# Nanobody design against a Xanthomonadaceae response regulator

Target response regulator: MGLDGKAVRVLLVEDEPTLMMVLEQAIAQVGYDVSKTAEDLPTALACAEEAAFDVAVLDVNLNGVESYPVADRLVELGVPFLFTTGLGANRLPDRFKGTPFLEKPFRLKEIAAALQSLRQELEVH

Starting nanobody (VHH): QVQLQESGGGLVQAGGSLRLSCAASGTIDDIFGMGWYRQAPGKEREFVATILSSGDKYYADSVKGRFTISRDNAKNTVYLQMNSLKPEDTAVYYCAVVRADNLTDFYWGQGTQVTVSS

Predicted structure:
């Protein structure tokens, strides 16, 4: 539940359709509204400009292309976000060093906790 | 480990109905969701329907109003009632289970063939 009593809105960026569906369902079940989805970098960049969400969940790898340009835009817009990744040894660029981060595979409780951290960032303003 | 046993597939004329069943056993105390996917020859596996442990149900747009998912919690069995079947519904239907302890991996059944003749 967001600051004004409405569910916090989430941009979900994930290139794998089956995981996209599961994540939409999981995010909804833990109390958030998936207001936008994107399956590739161009669509994610377009979504970032629409201001129709409060926080974002970004897969690092989108069909072999990294999502960092989307993350850079979200930083410019002041939108809290977290990364998901399938690479166990993946290193994020230094500019994202403090960004919340979930390594696949992850649990329902882990994405719930990560989203709660993003929600707290919104409440701080 | 999760084991899935599917049944109920077959051959039916367009406009007909079938009911699929999938029973789950094994490590099933933390199921997040159970559902159905399908794969037609030469196509990618696509989502059909899911029912979450919460009872919430989700359907692909192509099957809304024609398919109904339900669950018997006592038997850990999910059902897919398929009405008003079309030749485009012809596919192998796979039961899928997702556990809350691992959202990124699916447990899949062996698949059951559904063939809808025109």
């Amino acid at each position: 539940m967001g600051l004004d009593g409405k569910a916090v809105r989430v941009l979900l960026v994930e290139d794998e359709p089956t995981l996209m569906m599961v994540l939409e369902q999981a995010i909804a079940q833990v109390g958030y509204d998936v207001s936008k989805t994107a399956e590739d970098l161009p669509t994610a960049l377009a979504c970032a400009e629409e201001a129709a969400f409060d926080v974002a969940v970004l897969d690092v790898n989108l069909n072999g292309v990294e999502s960092y340009p989307v993350a850079d835009r979200l930083v410019e817009l002041g939108v809290p976000f977290l990364f998901t990744t399938g690479l166990g040894a993946n290193r994020l660029p230094d500019r994202f060093k403090g960004t919340p981060f979930l390594e696949k595979p992850f649990r329902l409780k882990e994405i719930a906790a990560a989203l709660q951290s993003l929600r707290q960032e919104l409440e701080v303003h | 480990q999760v084991q899935l046993q599917e049944s109920g597939g077959g051959l039916v004329q367009a406009g007909g109905s079938l009911r699929l069943s999938c029973a789950a056993s094994g490590t099933i105390d933390d199921i997040f969701g159970m559902g159905w996917y399908r794969q037609a020859p030469g196509k990618e596996r696509e989502f059909v329907a899911t029912i979450l442990s919460s009872g919430d149900k989700y359907y692909a747009d192509s099957v809304k109003g024609r398919f109904t998912i339900s669950r018997d919690n006592a038997k850990n069995t999910v059902y897919l009632q398929m009405n008003s079947l079309k030749p485009e519904d012809t596919a192998v239907y796979y039961c899928a289970v997702v556990r809350a302890d691992n959202l990124t991996d699916f447990y899949w059944g062996q698949g059951t063939q559904v063939t809808v003749s025109s």

The site spans helical target residues between T18 and Q29, the K104–R107 loop, and the nearby L108 and I111. The starting nanobody meets it with all three CDRs and framework residues Y37 and F47. Numbering is sequential along each chain. All structures and binding outcomes here are computed, and none has been measured.

## Y58→S/V98→A/L103→I

Binder Y58 rests against target Q25 and binder V98 against V22. Binder L103 contacts target V22, R107 and L108 and makes a backbone hydrogen bond with target F106.

The calculation disfavors this trial, so the starting design remains the current lead. I103 keeps the bond and reaches target L23, A26 and I111, but S58 loses contact and A98 only grazes Q25. Shortening two side chains may cost more than isoleucine adds.

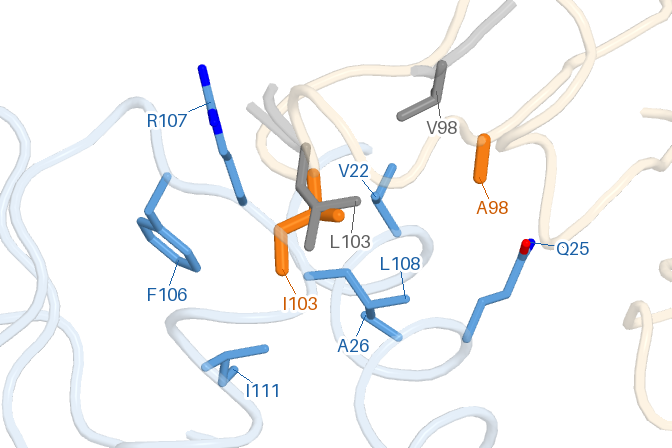
L103→I and V98→A near target V22, Q25 and F106–L108, with old side chains gray, new ones orange and target residues blue. In every panel, a dashed line is a polar contact in that particular model; the text counts only contacts that most of the models share.

## T50→I/L103→P

Binder T50 skims target Q25, while L103 lies against the target loop.

This variant is a far poorer predicted binder, with no reliable docked structure. Proline lacks an amide hydrogen and restricts the backbone, which could disrupt pairing with target F106, though I50 may also contribute.

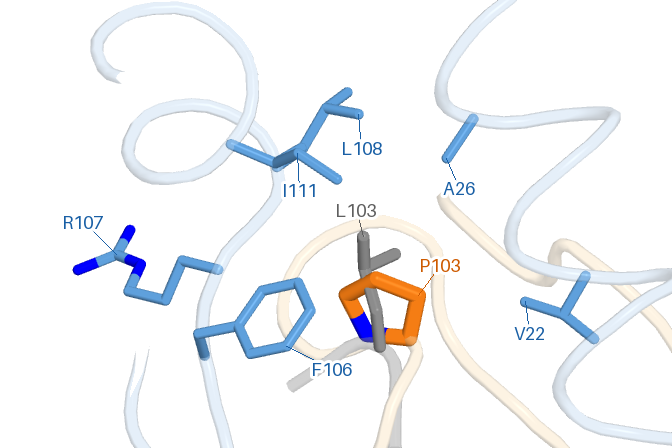
L103→P beside target V22, A26 and F106–L108.

## D30→G/A100→E

Binder D30 has no persistent contact. A100 touches target L108 and bonds to it backbone to backbone.

The pair is predicted to stabilize the complex and becomes the current lead. E100 keeps the same interactions and G30 adds none, so the contacts leave the gain unexplained.

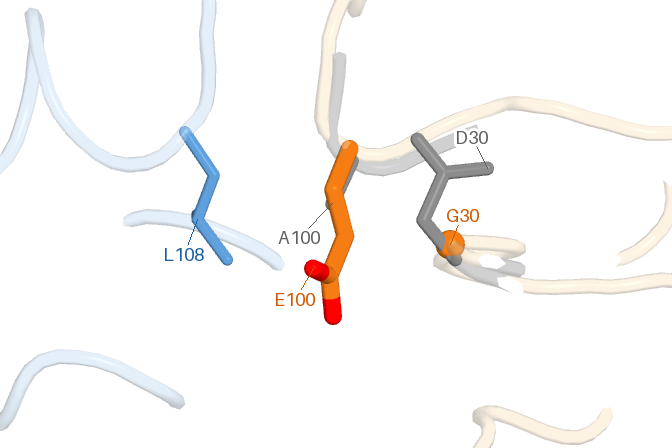
A100→E and D30→G, with target L108.

## Y58→N/E100→S

Binder Y58 lies on target Q25, and E100 on target L108.

The variant underperforms by a wide margin in silico and is dropped. N58 hardly reaches Q25, while S100 keeps the backbone bond but loses its packing on L108. Both changes probably leave less surface buried.

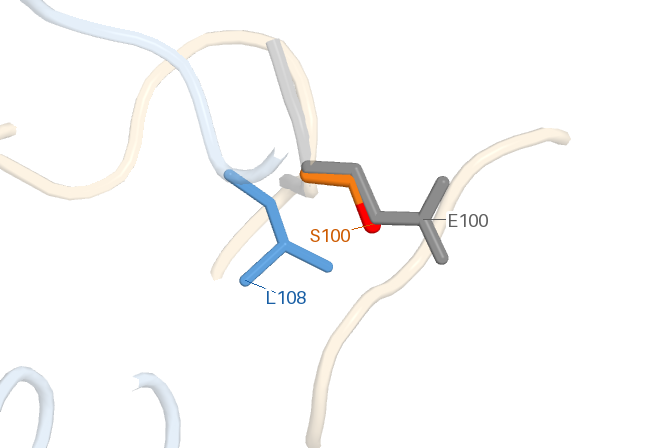
E100→S next to target L108.

## S53→N/S54→N/K57→L

Of these CDR2 residues, only S54 reaches the target, brushing Q29.

The calculation favors the trio, which is carried forward. Both asparagines hydrogen-bond to target Q29, and N54 also packs against it, while L57 stays off the interface. Amides can both donate and accept hydrogen bonds, so pairing with glutamine plausibly explains the gain.

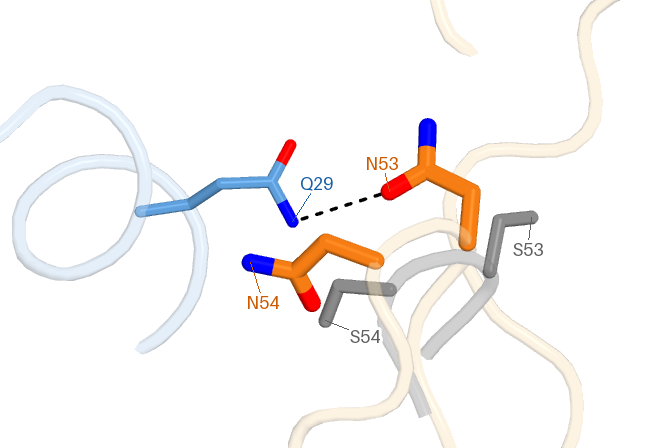
S53→N and S54→N beside target Q29.

## T104→V/F106→P

Binder T104 sits against target L19 and K104–F106. The binder's own F106 covers target T18 and V22.

The result is a better predicted binder and takes over as the current lead. V104 keeps threonine's neighbors, and a methyl in place of the hydroxyl may suit this largely nonpolar patch. P106 only grazes T18, but binder W108 now packs there, and T50 settles onto target Q25. Proline may help by shaping CDR3.

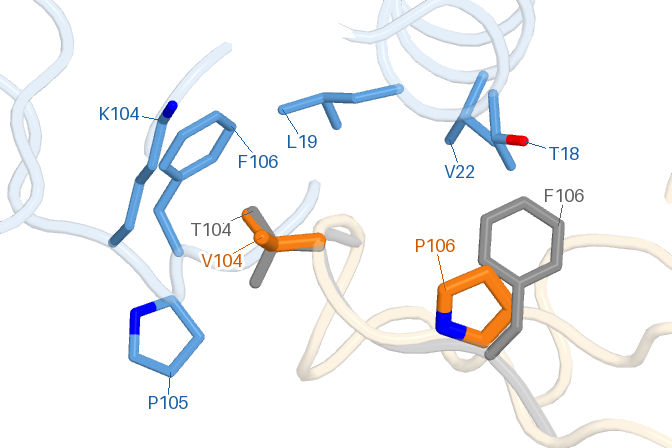
T104→V and F106→P among target T18, L19, V22 and K104–F106.

## T50→Q/D101→W/V104→Q

Binder T50 contacts target Q25, D101 lightly touches target F106 and R107, and V104 occupies the L19 patch.

These changes are predicted to destabilize the complex and are discarded. Q50 bonds to Q25, W101 lies on R107, and Q104 bonds to the target F106 backbone. However, binder L103 loses target R107 and L108, and binder W108 leaves T18. The new bonds apparently fail to repay that packing.

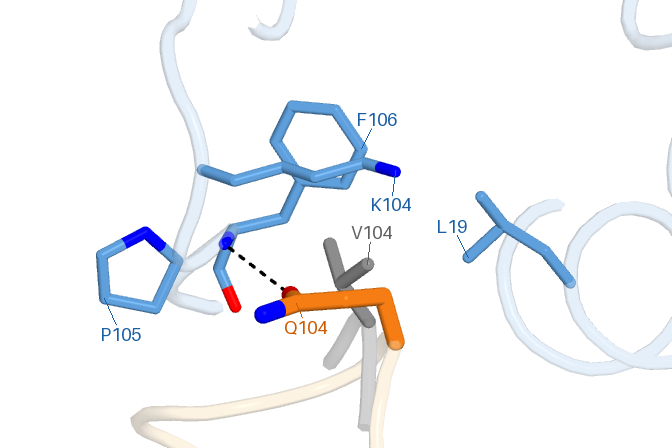
V104→Q against target L19 and K104–F106.

## G33→F/N53→S

Binder G33 makes no lasting contact, whereas N53 hydrogen-bonds to target Q29.

The current lead holds, as this variant underperforms in silico. F33 reaches target V22, but S53 loses the Q29 bond, perhaps the larger effect.

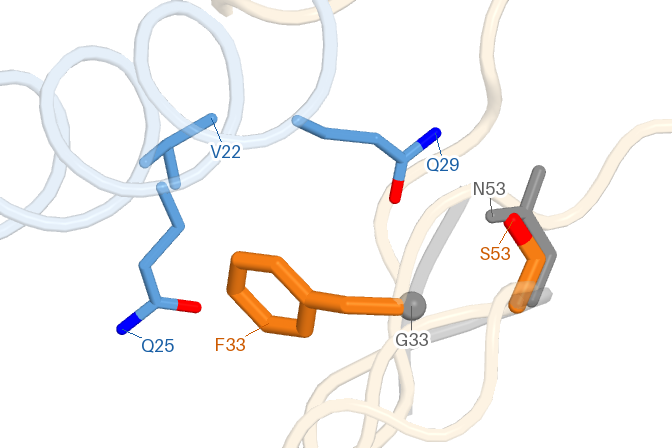
G33→F and N53→S near target V22, Q25 and Q29.

## E100→M/L103→W/P106→T

Binder E100 and L103 supply the backbone bonds to target L108 and F106, and P106 skims target T18.

The calculation strongly disfavors the combination, which is set aside. No dependable binding mode emerges. Tryptophan may be too bulky for leucine's space, but the three effects cannot be separated.

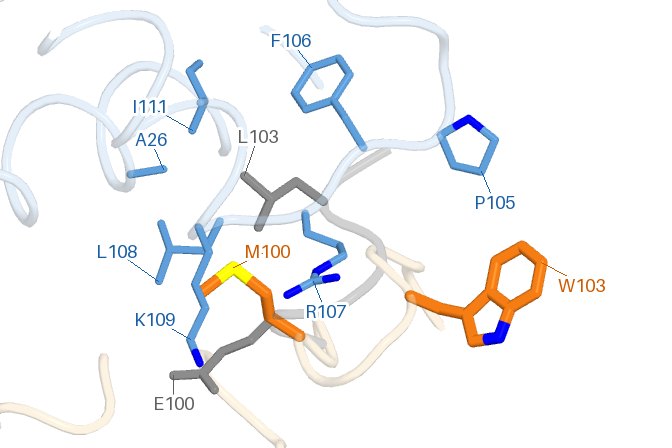
L103→W and E100→M near target A26 and P105–K109, with the variant overlaid on the earlier design's pose.

## L103→M/D105→Y/P106→R

Binder L103 contacts target V22 and F106–L108. D105 and P106 lightly touch target P105 and T18, respectively.

Predicted binding is much poorer, and the current lead stays. M103 keeps the backbone bond but trades target V22 for I111, and Y105 makes no steady contact. R106 forms a salt bridge with target E16, yet binder T50 and W108 lose their packing, suggesting a looser overall fit.

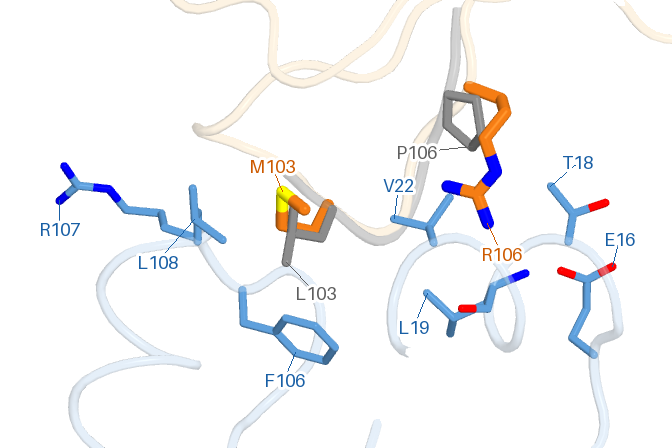
L103→M and P106→R near target E16, T18, V22 and F106–L108.

## F32→L/L52→Y

Binder F32 spans target Q25, A26, Q29 and L108, and L52 adjoins Q25.

The pair is predicted to destabilize the complex substantially and is not kept. Y52 still touches Q25, but L32 only brushes A26 and Q29, and binder N54 loses its Q29 bond. Leucine probably cannot cover the surface that the ring does.

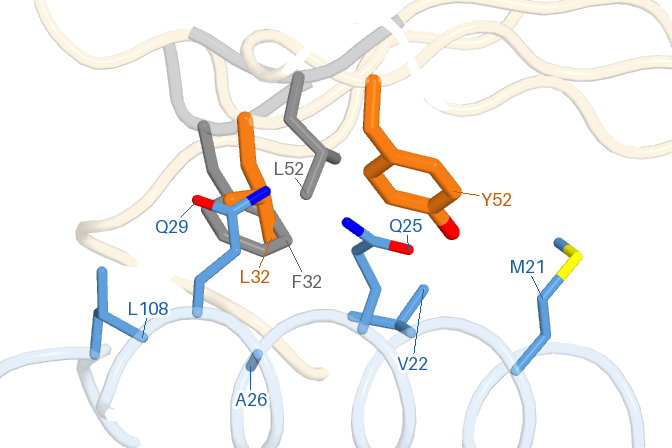
F32→L and L52→Y near target Q25, A26, Q29 and L108.

## Y58→R/P106→D

Binder Y58 leans on target Q25, and P106 sits at the edge of target T18.

This variant falls far behind the current lead in silico. The nanobody shifts, with R58 lying on target P17 and M21 and forming a salt bridge with E39, while D106 makes no lasting contact. Binder F32 loses Q29 and L108, and F47 loses M21, which likely outweighs the new charge pair.

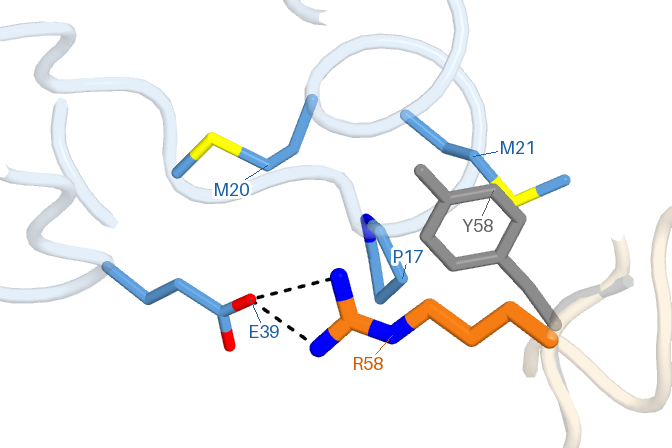
Y58→R near target P17, M21 and E39, with the old binder overlaid on the new pose.

## F32→L/D101→Q

Binder F32 bridges target Q25–Q29 and L108, while D101 grazes target F106 and R107.

Strongly disfavored by the calculation, the pair is dropped. No trustworthy pose is available to explain why, though losing the ring is again a plausible cause.

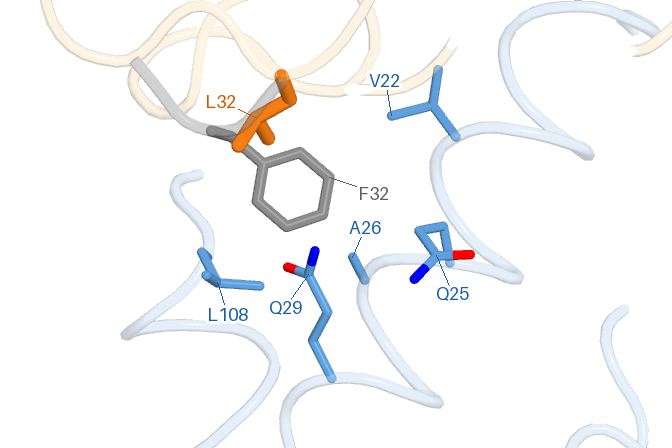
F32→L beside target V22, Q25, A26, Q29 and L108.

## F32→L/N53→L

Binder F32 and N53 both engage target Q29, by packing and hydrogen bonding respectively.

The variant is a much poorer predicted binder, leaving the current lead in place. Both leucines bond to target Q25 through their backbones, and binder N54 also loses Q29. Leucine side chains cannot hydrogen-bond, and giving up the hold on Q29 is probably costly.

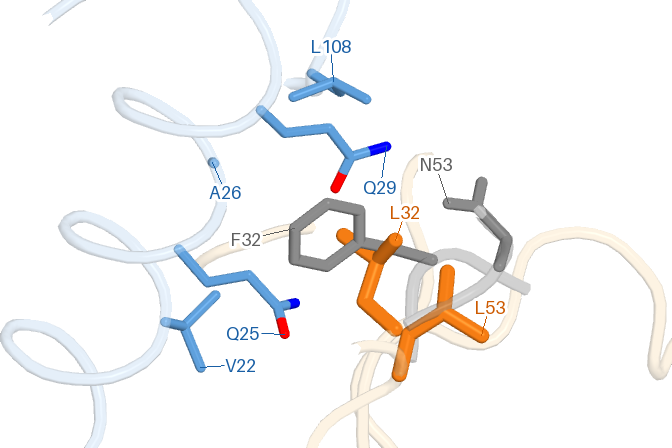
F32→L and N53→L near target Q25, A26, Q29 and L108.

## Y58→A/P106→Y

Binder Y58 contacts target Q25, and P106 just reaches target T18.

The changes are predicted to destabilize the complex greatly and are rejected. A58 meets target M21 and Y106 packs on T18, but binder F47 loses M21 and F32 loses Q29. The interface seems to rearrange at the expense of established contacts.

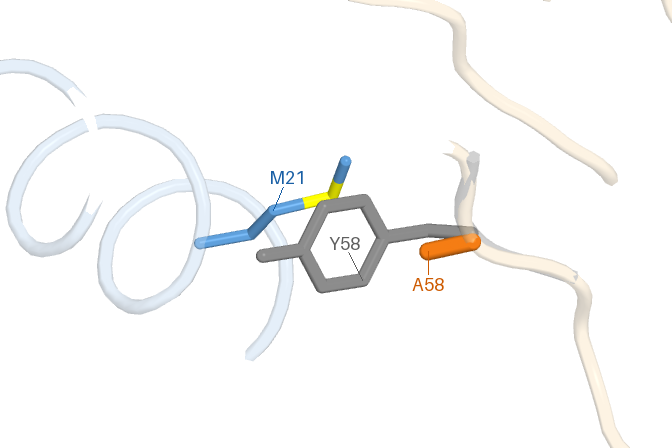
Y58→A near target M21, with the old binder overlaid on the new pose.

## The final design and what the target wants

The best design carries D30→G/S53→N/S54→N/K57→L/A100→E/T104→V/F106→P. It is a far better predicted binder than the start, with a confidently modelled interface.

Final sequence: QVQLQESGGGLVQAGGSLRLSCAASGTIDGIFGMGWYRQAPGKEREFVATILNNGDLYYADSVKGRFTISRDNAKNTVYLQMNSLKPEDTAVYYCAVVREDNLVDPYWGQGTQVTVSS

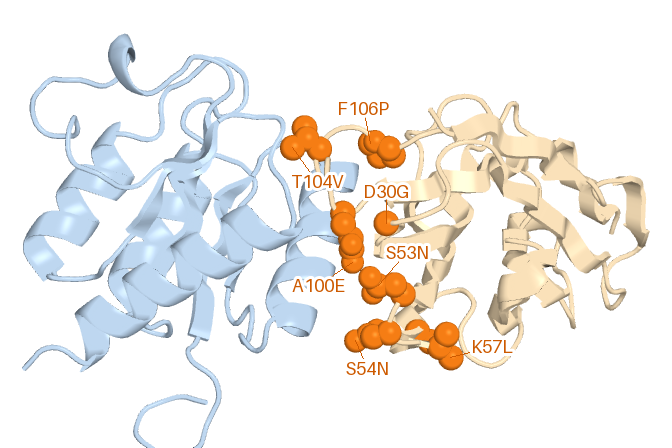
The final complex, with the target pale blue, the binder pale orange and side chains that differ from the start as orange spheres.

Because changes always came in groups, preferences at single positions are inferences. In CDR3, the predictions favor backbone pairing from binder positions 100 and 103 to target L108 and F106. They favor leucine at binder 103, valine at 104 against target L19, and proline at 106.

Along the target helix, they favor aromatic rings at binder 32 and 58 around Q25, and asparagines at 53 and 54 bonding to Q29. Binder Y37, F47 and W108 cover target T18 and M21, and V98 covers V22.

The predictions argue against shrinking binder F32 or Y58, replacing L103, or trading existing packing for new hydrogen bonds or salt bridges to target E16 and E39.